# Designing a nanobody against protein GlcG from Pseudomonadales

Target sequence: MHNRPVLDGNDIDQMLNAATREALANGWAVSVALVDEGGHLLAFRRLPGASPSSARIAIDKARSAALTRRPTRFFADMLAAGELGAGSLHGVIPMGGGLPVLHGEHALGGIAASGVKSEFDVLIAAAGLAALSLEQFP

Starting nanobody (the binder, numbered sequentially): QVQLQESGGGLVQPGGSLRLSCAASGDVSSIDIMGWYRQSPGKQRELVATIDSDGSTYHVYSVKGRFTISRENAKNAWYLQMNSLKPEDTGVYYCHALTKLGLRSWGQGTQVTVSS

Backbone model:
């Protein structure tokens, strides 16, 4: 058996807060979700004005990124290139806005936003991701 | 890694123009979205404009019609043309790169001051 790193409560709070600050600074009304390496919910925040549908979509994007270890944009690009099977992959969300949380060779989870244009969703997620990388990466 | 260097900031009167430049080096092929952010005194850094790898652009409402983001592929350079500048456009402007893996890189910032 091996030891593996996991997100702790401080990591989760810092990531969620950084993503929230990015969204609020730009007036983006979104839901933000953070999941563990198995795709199970760790934290969630629906900002004022975010549509109800953004809540589930943010969670699903975060899960997709965690389980595939790829940005959700990767699968959106596959569809755009005519690789239509990307839309049928189980548990995959082929829409930008979800990012894997990686540390060395380990997948720690996923972070995502939903509620605005997908390129802004991914900027929000990236702001949350950057809060973690400052402490643990070379 | 992606390294970014901004230039073109300065002091300008209201109604004037500036062109900001951002030169990228390092792992430039990894860039997914380039953008300009600004930080006004006492405020958080906020998005101004983006351009993606397909050339699609976005400008925030407050600068729409006045600012234009563009790229010059041959030079690995991105630009922000700022016209009809207003005092509220004053701030430090940062070039920002988002890689395909979601990693962020920032330039050092360039000051833009709009005052009479």
């Amino acid at each position: 058996m091996h030891n593996r790193p996991v997100l702790d409560g401080n990591d989760i709070d810092q990531m969620l807060n950084a993503a929230t600050r990015e969204a609020l600074a730009n007036g983006w009304a979104v839901s933000v979700a953070l999941v563990d390496e198995g795709g199970h919910l760790l934290a969630f925040r629906r900002l004022p004005g975010a549509s109800p549908s953004s809540a589930r979509i943010a969670i699903d994007k975060a899960r997709s990124a965690a389980l595939t270890r790829r940005p959700t944009r990767f699968f959106a690009d596959m569809l755009a290139a005519g690789e239509l099977g990307a839309g049928s992959l189980h548990g995959v969300i082929p829409m930008g806005g979800g990012l894997p949380v990686l540390h060395g060779e380990h997948a720690l989870g996923g972070i995502a936003a939903s509620g605005v244009k997908s390129e802004f969703d991914v900027l929000i997620a990236a702001a949350g991701l950057a809060a973690l990388s400052l402490e643990q990466f070379p | 890694q992606v390294q970014l260097q901004e230039s073109g900031g300065g002091l300008v009167q209201p109604g004037g123009s500036l062109r900001l430049s951002c030169a990228a080096s390092g792992d430039v092929s990894s860039i997914d979205i380039m953008g300009w952010y600004r930080q006004s005194p006492g405020k958080q850094r906020e998005l101004v404009a983006t351009i993606d790898s397909d050339g699609s652009t976005y400008h925030v409402y407050s600068v729409k019609g006045r600012f234009t983001i563009s790229r010059e592929n041959a030079k690995n350079a991105w630009y922000l043309q700022m016209n009809s500048l207003k005092p509220e456009d004053t701030g430090v402007y940062y070039c920002h790169a988002l890689t395909k893996l979601g990693l962020r890189s920032w330039g050092q910032g360039t000051q833009v001051t709009v005052s009479s």

All structures and outcomes here were computed, and none was checked by experiment.

## Design 1

For the binder edits Asp32 to Phe (CDR1) and Arg104 to Gly (CDR3), computed binding was much weaker than for the parent sequence, the best design so far. No reliable pose emerged. Asp32 had formed a salt bridge with the target's Arg73, and Arg104 with its Glu22. Neither replacement could pair with a charge, which may explain the loss.

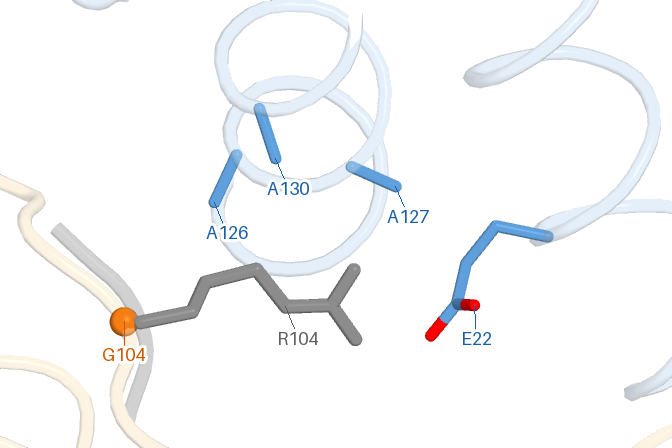
Arg104 to Gly, overlaid on the earlier pose near target Glu22, Ala126 and Ala127, with the old side chain gray, the new orange and target residues blue. Throughout, dashed lines are the polar contacts of just the one model drawn; the discussion ignores those that don't recur across predictions.

## Design 2

Asp52 to Ser with Tyr58 to His, both in CDR2, was likely an improvement. Asp52 had sat near the target's similarly charged Glu119, so neutral serine plausibly relieved repulsion, even without a lasting contact of its own. Histidine preserved the packing against target Phe120. This became the parent sequence.

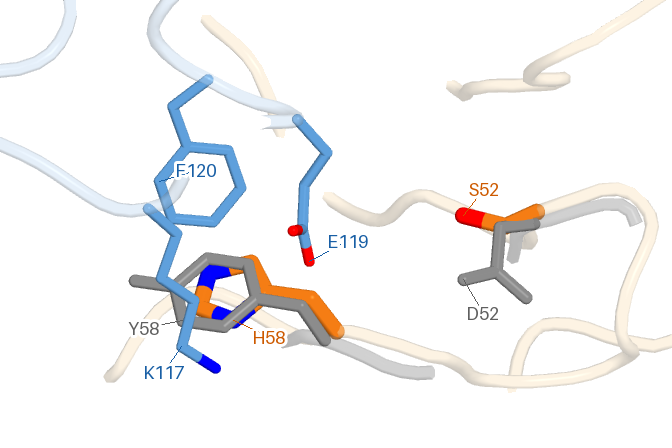
Tyr58 to His and Asp52 to Ser, beside target Lys117, Glu119 and Phe120.

## Design 3

Leu101 to Ala with Gly102 to Asp, in CDR3, was predicted to be highly unfavorable for binding. Alanine gave up leucine's contact with target Pro71. Aspartate pressed against target Leu99 and Leu129, probably a costly place for a charge. Both edits were discarded.

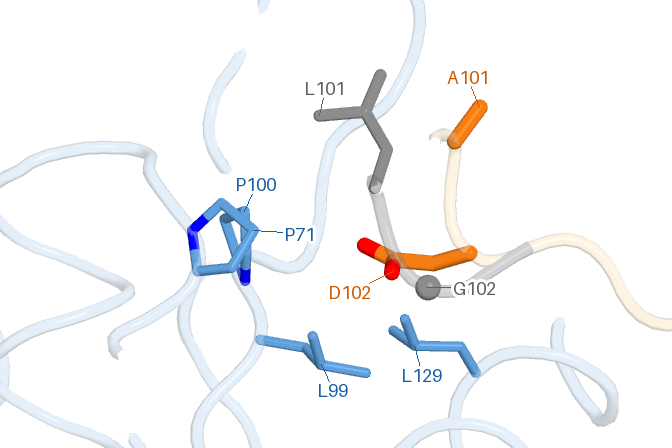
Gly102 to Asp and Leu101 to Ala, near target Pro71, Leu99 and Leu129.

## Design 4

The variant carrying Thr50 to Phe (CDR2), Leu101 to Phe and Arg104 to Phe was predicted to associate far less readily than the parent sequence. Phe50 and Phe104 found new packing, but Phe101 only grazed target Pro71 and the salt bridge to target Glu22 vanished. The binder shifted, and its framework Leu47 lost hold of target Asn26 and Phe120. The added bulk apparently disturbed more than it gained, and the parent sequence stayed.

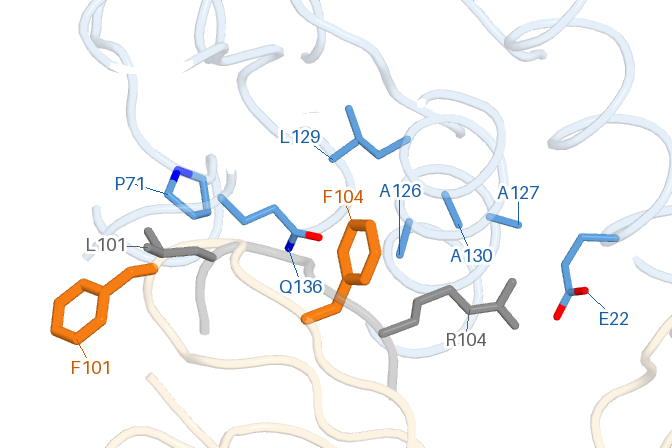
Arg104 to Phe and Leu101 to Phe, with target Glu22, Pro71, Leu129 and Gln136.

## Design 5

For Lys100 to Met, Leu101 to Tyr and Gly102 to Tyr, all in CDR3, computed binding was weaker. Tyr102 lay against target Pro71, Leu99 and Val122, while Met100 and Tyr101 made no lasting contact and the binder's Leu98 lost Val122. The ring at 102 may have displaced its neighbors. None was kept.

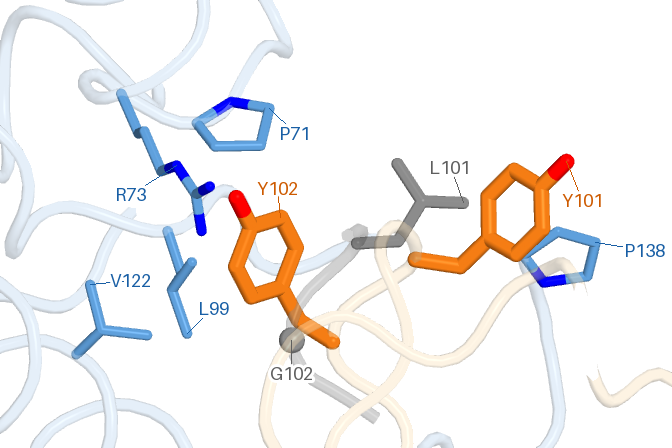
Gly102 to Tyr and Leu101 to Tyr, near target Pro71, Leu99 and Val122.

## Design 6

Ser56 to Arg (CDR2) with Leu98 to Val (CDR3) was likely an improvement. Arginine turned an idle position into a salt bridge with target Glu119. Valine rested more lightly on target Val122, perhaps making room for the binder's Ile33, which now packed there. The binder's Asp54 also paired with target Arg73, although Arg104 lost its bridge to target Glu22. Both edits entered the parent sequence.

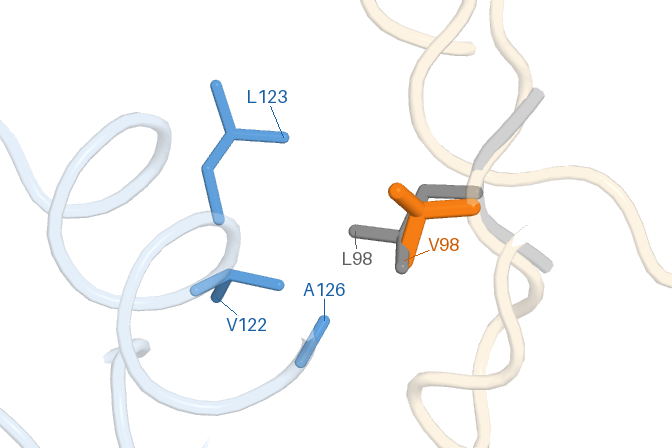
Leu98 to Val, facing target Val122, Leu123 and Ala126.

## Design 7

Val98 to Trp with Gly102 to Tyr was predicted to be highly unfavorable for binding. The model could not place the binder with confidence. Both original residues were small and skimmed the target around Ala126, so large rings probably lacked room. The parent sequence stood.

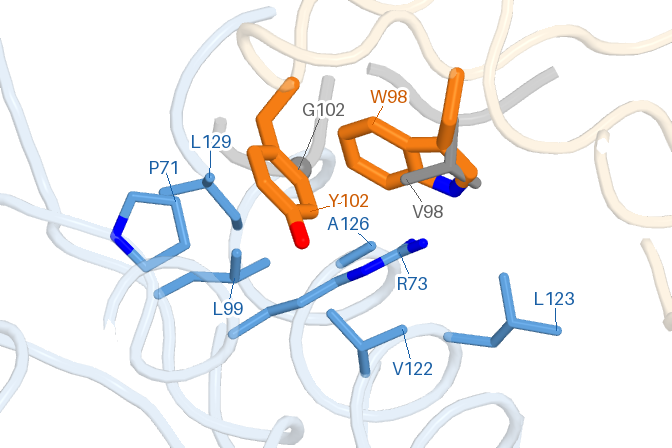
Gly102 to Tyr and Val98 to Trp, with target Leu99, Val122 and Ala126.

## Design 8

The variant carrying Leu101 to Met and Gly102 to Ala was predicted to associate far less readily. Alanine packed against target Leu99, but methionine retained only a faint contact with target Leu102. The binder's Asp54 lost its bridge to target Arg73, and its Arg56 approached that same positive charge. Small CDR3 edits seemingly unsettled CDR2, and both were dropped.

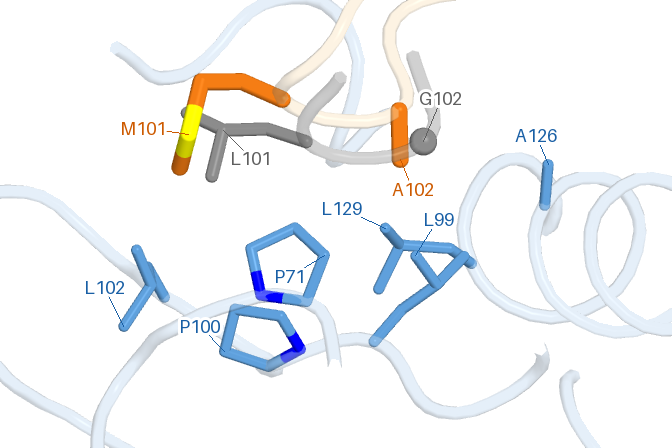
Gly102 to Ala and Leu101 to Met, near target Pro71, Leu99 and Leu102.

## Design 9

For the CDR3 edits Leu101 to Tyr, Leu103 to Arg and Arg104 to Gln, computed binding was tighter. Where leucine had only brushed the surface, tyrosine nestled among target Arg70, Pro71, Pro100, Leu102, Phe137 and Pro138. Arg103 also reached Phe137, and Gln104 kept contact with target Ala126. Aromatic rings stack well against prolines, and this one may have fitted here, unlike in design 5, because the binder retained Gly102. All three edits were carried forward.

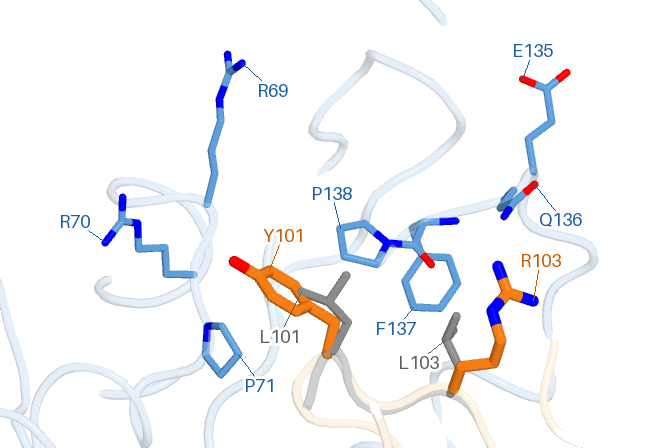
Leu101 to Tyr and Leu103 to Arg, beside target Arg70, Pro71, Phe137 and Pro138.

## Design 10

Ile33 to Trp (CDR1) with Arg103 to Asp was likely a major setback. No dependable pose was found. Tryptophan may have been too large for isoleucine's place against target Glu119 and Val122, and aspartate too short to replace arginine against target Phe137. Neither was retained.

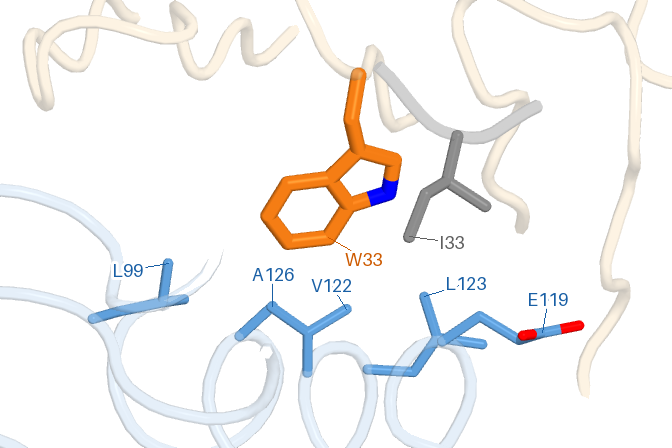
Ile33 to Trp, with target Glu119, Val122 and Leu123.

## Design 11

Combining Ser52 to Ile, Arg56 to Ser and Tyr101 to Gln was predicted to be highly unfavorable for binding. The binder docked differently. Isoleucine gained packing with target Glu119 and Leu123, but the Arg56 salt bridge disappeared and glutamine only skimmed the ring's former site, a plausible source of the loss. The parent sequence was unchanged.

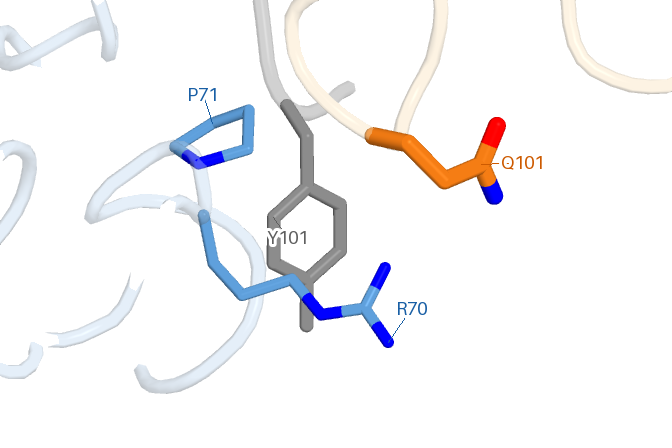
Tyr101 to Gln near target Arg70 and Pro71, with the old binder overlaid on the new pose.

## Design 12

The variant carrying Val98 to Thr and Arg103 to Thr was predicted to associate far less readily. Thr98, valine's polar look-alike, met target Ala126 only lightly, and Thr103 lost target Phe137. The binder's unedited Tyr101 also slipped off target Pro71 and Pro100, suggesting that its fit depended on the surrounding loop. Both edits were rejected.

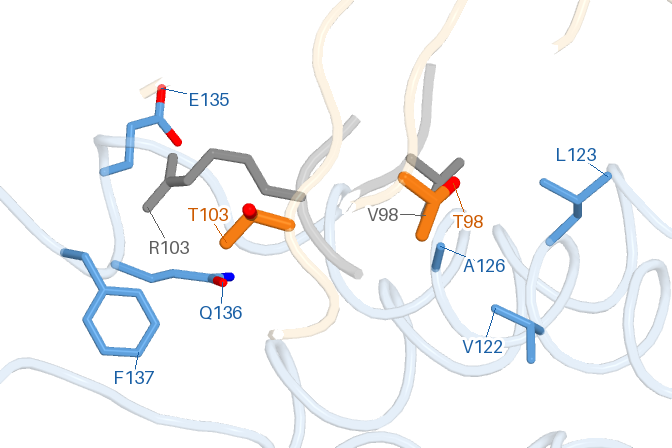
Val98 to Thr and Arg103 to Thr, near target Val122, Ala126 and Phe137.

## Design 13

For Ile33 to Glu, Thr50 to Val and Asp54 to Glu, computed binding was much weaker. Val50 packed against target Phe120, but Glu33 surrendered isoleucine's snug contacts with target Glu119 and Val122. Glu54 kept the bridge to target Arg73 while nearing the target's negative Asp77. Lost packing and repulsion probably outweighed the gain, and the parent sequence remained.

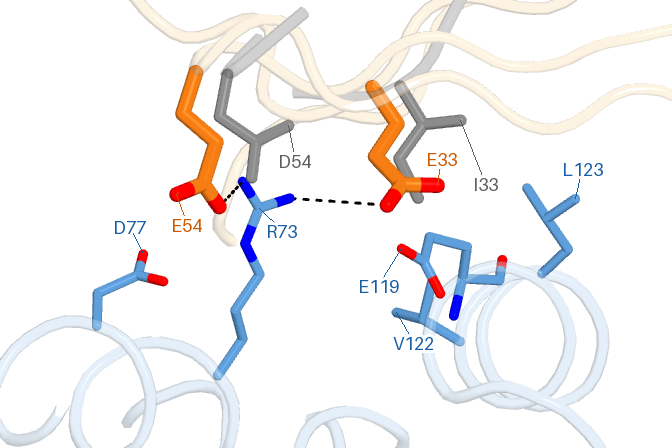
Ile33 to Glu and Asp54 to Glu, with target Arg73, Asp77, Glu119 and Val122.

## Design 14

Combining Ser52 to Tyr, Tyr101 to Arg and Arg103 to Ala was likely a major setback. In a different pose, Tyr52 hydrogen-bonded to the backbone of target Glu119. However, Arg101 traded ring packing for probable repulsion from target Arg70, and Ala103 lost target Phe137. The edits were set aside.

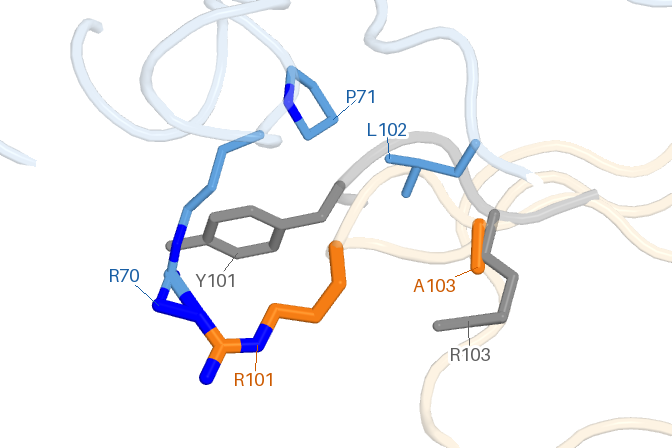
Tyr101 to Arg and Arg103 to Ala near target Arg70, Pro71 and Leu102, with the old binder overlaid on the new pose.

## Design 15

Combining Asp54 to Ser, Tyr101 to Leu and Arg103 to Gly was predicted to be unfavorable for binding. Serine could not form the salt bridge with target Arg73, leucine packed only against target Leu102, and glycine made no lasting contact. Any of these losses could have contributed, and the parent sequence was kept.

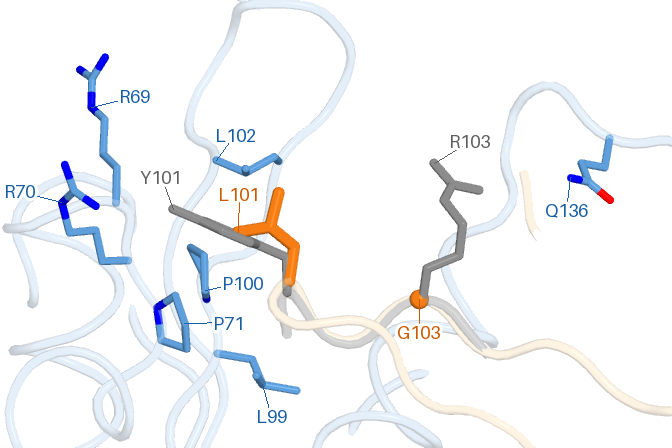
Tyr101 to Leu and Arg103 to Gly, near target Arg70, Pro71 and Leu102.

## Design 16

The variant carrying Arg56 to Ser, His58 to Asn and Tyr101 to Phe was predicted to associate about as readily as the parent sequence. Phenylalanine kept most of tyrosine's contacts, suggesting that the ring mattered more than the hydroxyl. Asn58 still lay against target Phe120 and hydrogen-bonded to target Lys117, perhaps offsetting the lost bonds from Arg56 and His58 to target Glu119. With no clear gain, the parent sequence stayed.

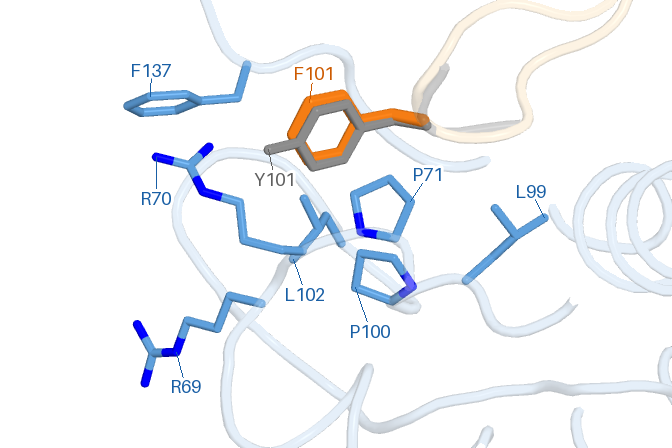
Tyr101 to Phe, among target Arg70, Pro71, Pro100 and Leu102.

## Design 17

For Asp32 to Asn, Asp54 to Glu and Val98 to Leu, computed binding was much weaker. Glu54 still paired with target Arg73, but neutral Asn32 could not. Leu98 met target Leu99 instead of Ala126, and the binder shifted, its Ile33 losing target Glu119 and Val122 and its framework Tyr37 losing a hydrogen bond to target Glu22. New contacts from the binder's Thr50 and His58 apparently did not compensate, and the edits were dropped.

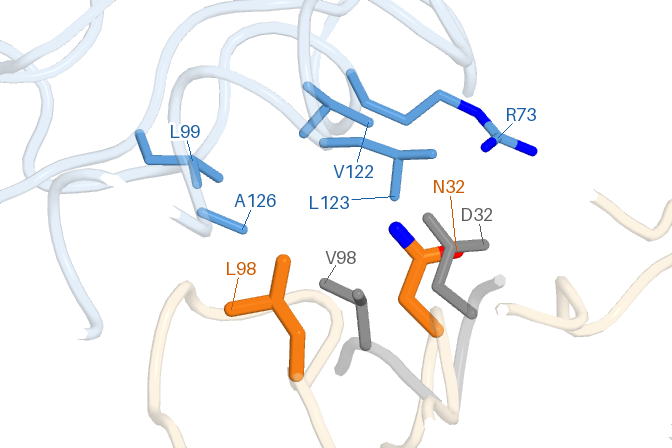
Val98 to Leu and Asp32 to Asn, with target Arg73, Leu99 and Ala126.

## Design 18

Tyr101 to Lys with Gln104 to Asn was likely a major setback. The pose moved, and Asn104 left target Ala126 to hydrogen-bond with target Ser133. Lysine made only glancing contacts around target Arg70 and Pro71, where a flexible, positive chain was probably a poor substitute for a ring. Neither edit was adopted.

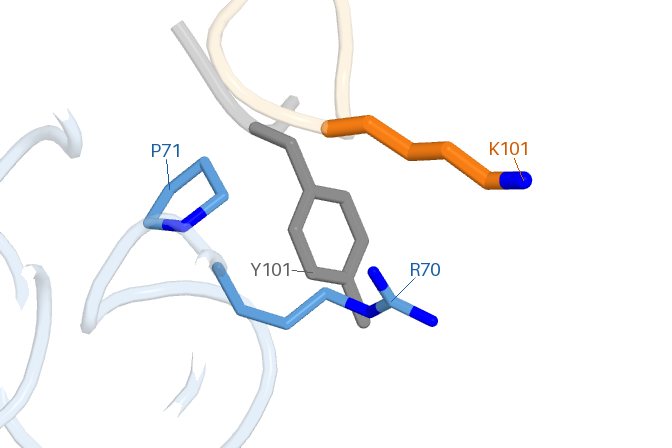
Tyr101 to Lys near target Arg70 and Pro71, with the old binder overlaid on the new pose.

## The best design and what the target favored

Design 9, which included the edits from designs 2 and 6, was best overall. It had a confidently modelled interface and far better predicted binding than the start.

Final sequence: QVQLQESGGGLVQPGGSLRLSCAASGDVSSIDIMGWYRQSPGKQRELVATISSDGRTHHVYSVKGRFTISRENAKNAWYLQMNSLKPEDTGVYYCHAVTKYGRQSWGQGTQVTVSS

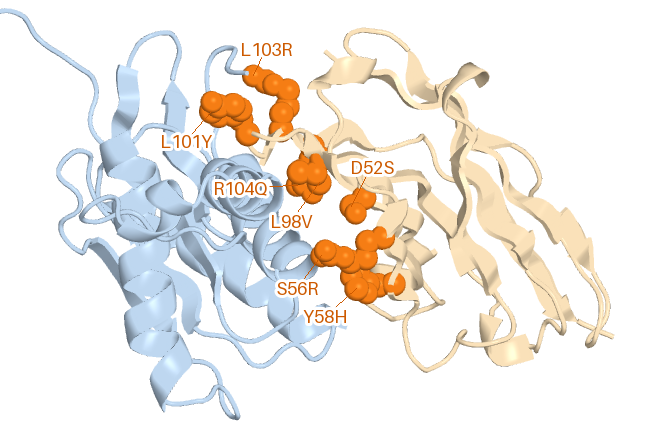
The whole final complex, with the target pale blue, the binder pale orange and side chains that differ from the start as orange spheres.

Because edits always came in groups, the preferences at single positions are inferences. In CDR3, the predictions favored an aromatic ring at binder position 101, against target Arg70, Pro71, Pro100 and Leu102. They favored it alongside glycine at 102, arginine at 103 against target Phe137, and compact valine at 98 and glutamine at 104 against target Ala126.

Elsewhere, they favored aspartates at binder positions 32 and 54 for target Arg73, isoleucine at 33 against target Val122, and small, neutral serine at 52. The binder's Arg56 and His58 engaged target Glu119, though Ser56 with Asn58 fared similarly in a design carrying Phe101. Framework Tyr37 and Leu47 held the target's Glu22, Asn26, Trp28 and Phe120.

The predictions argued against bulky rings at binder positions 33, 50 and 98, any tested replacement of Gly102, and giving up the ring at 101. They also disfavored like charges near target Glu119, Asp77, Arg70 or Arg73, and new packing gained at the cost of established contacts.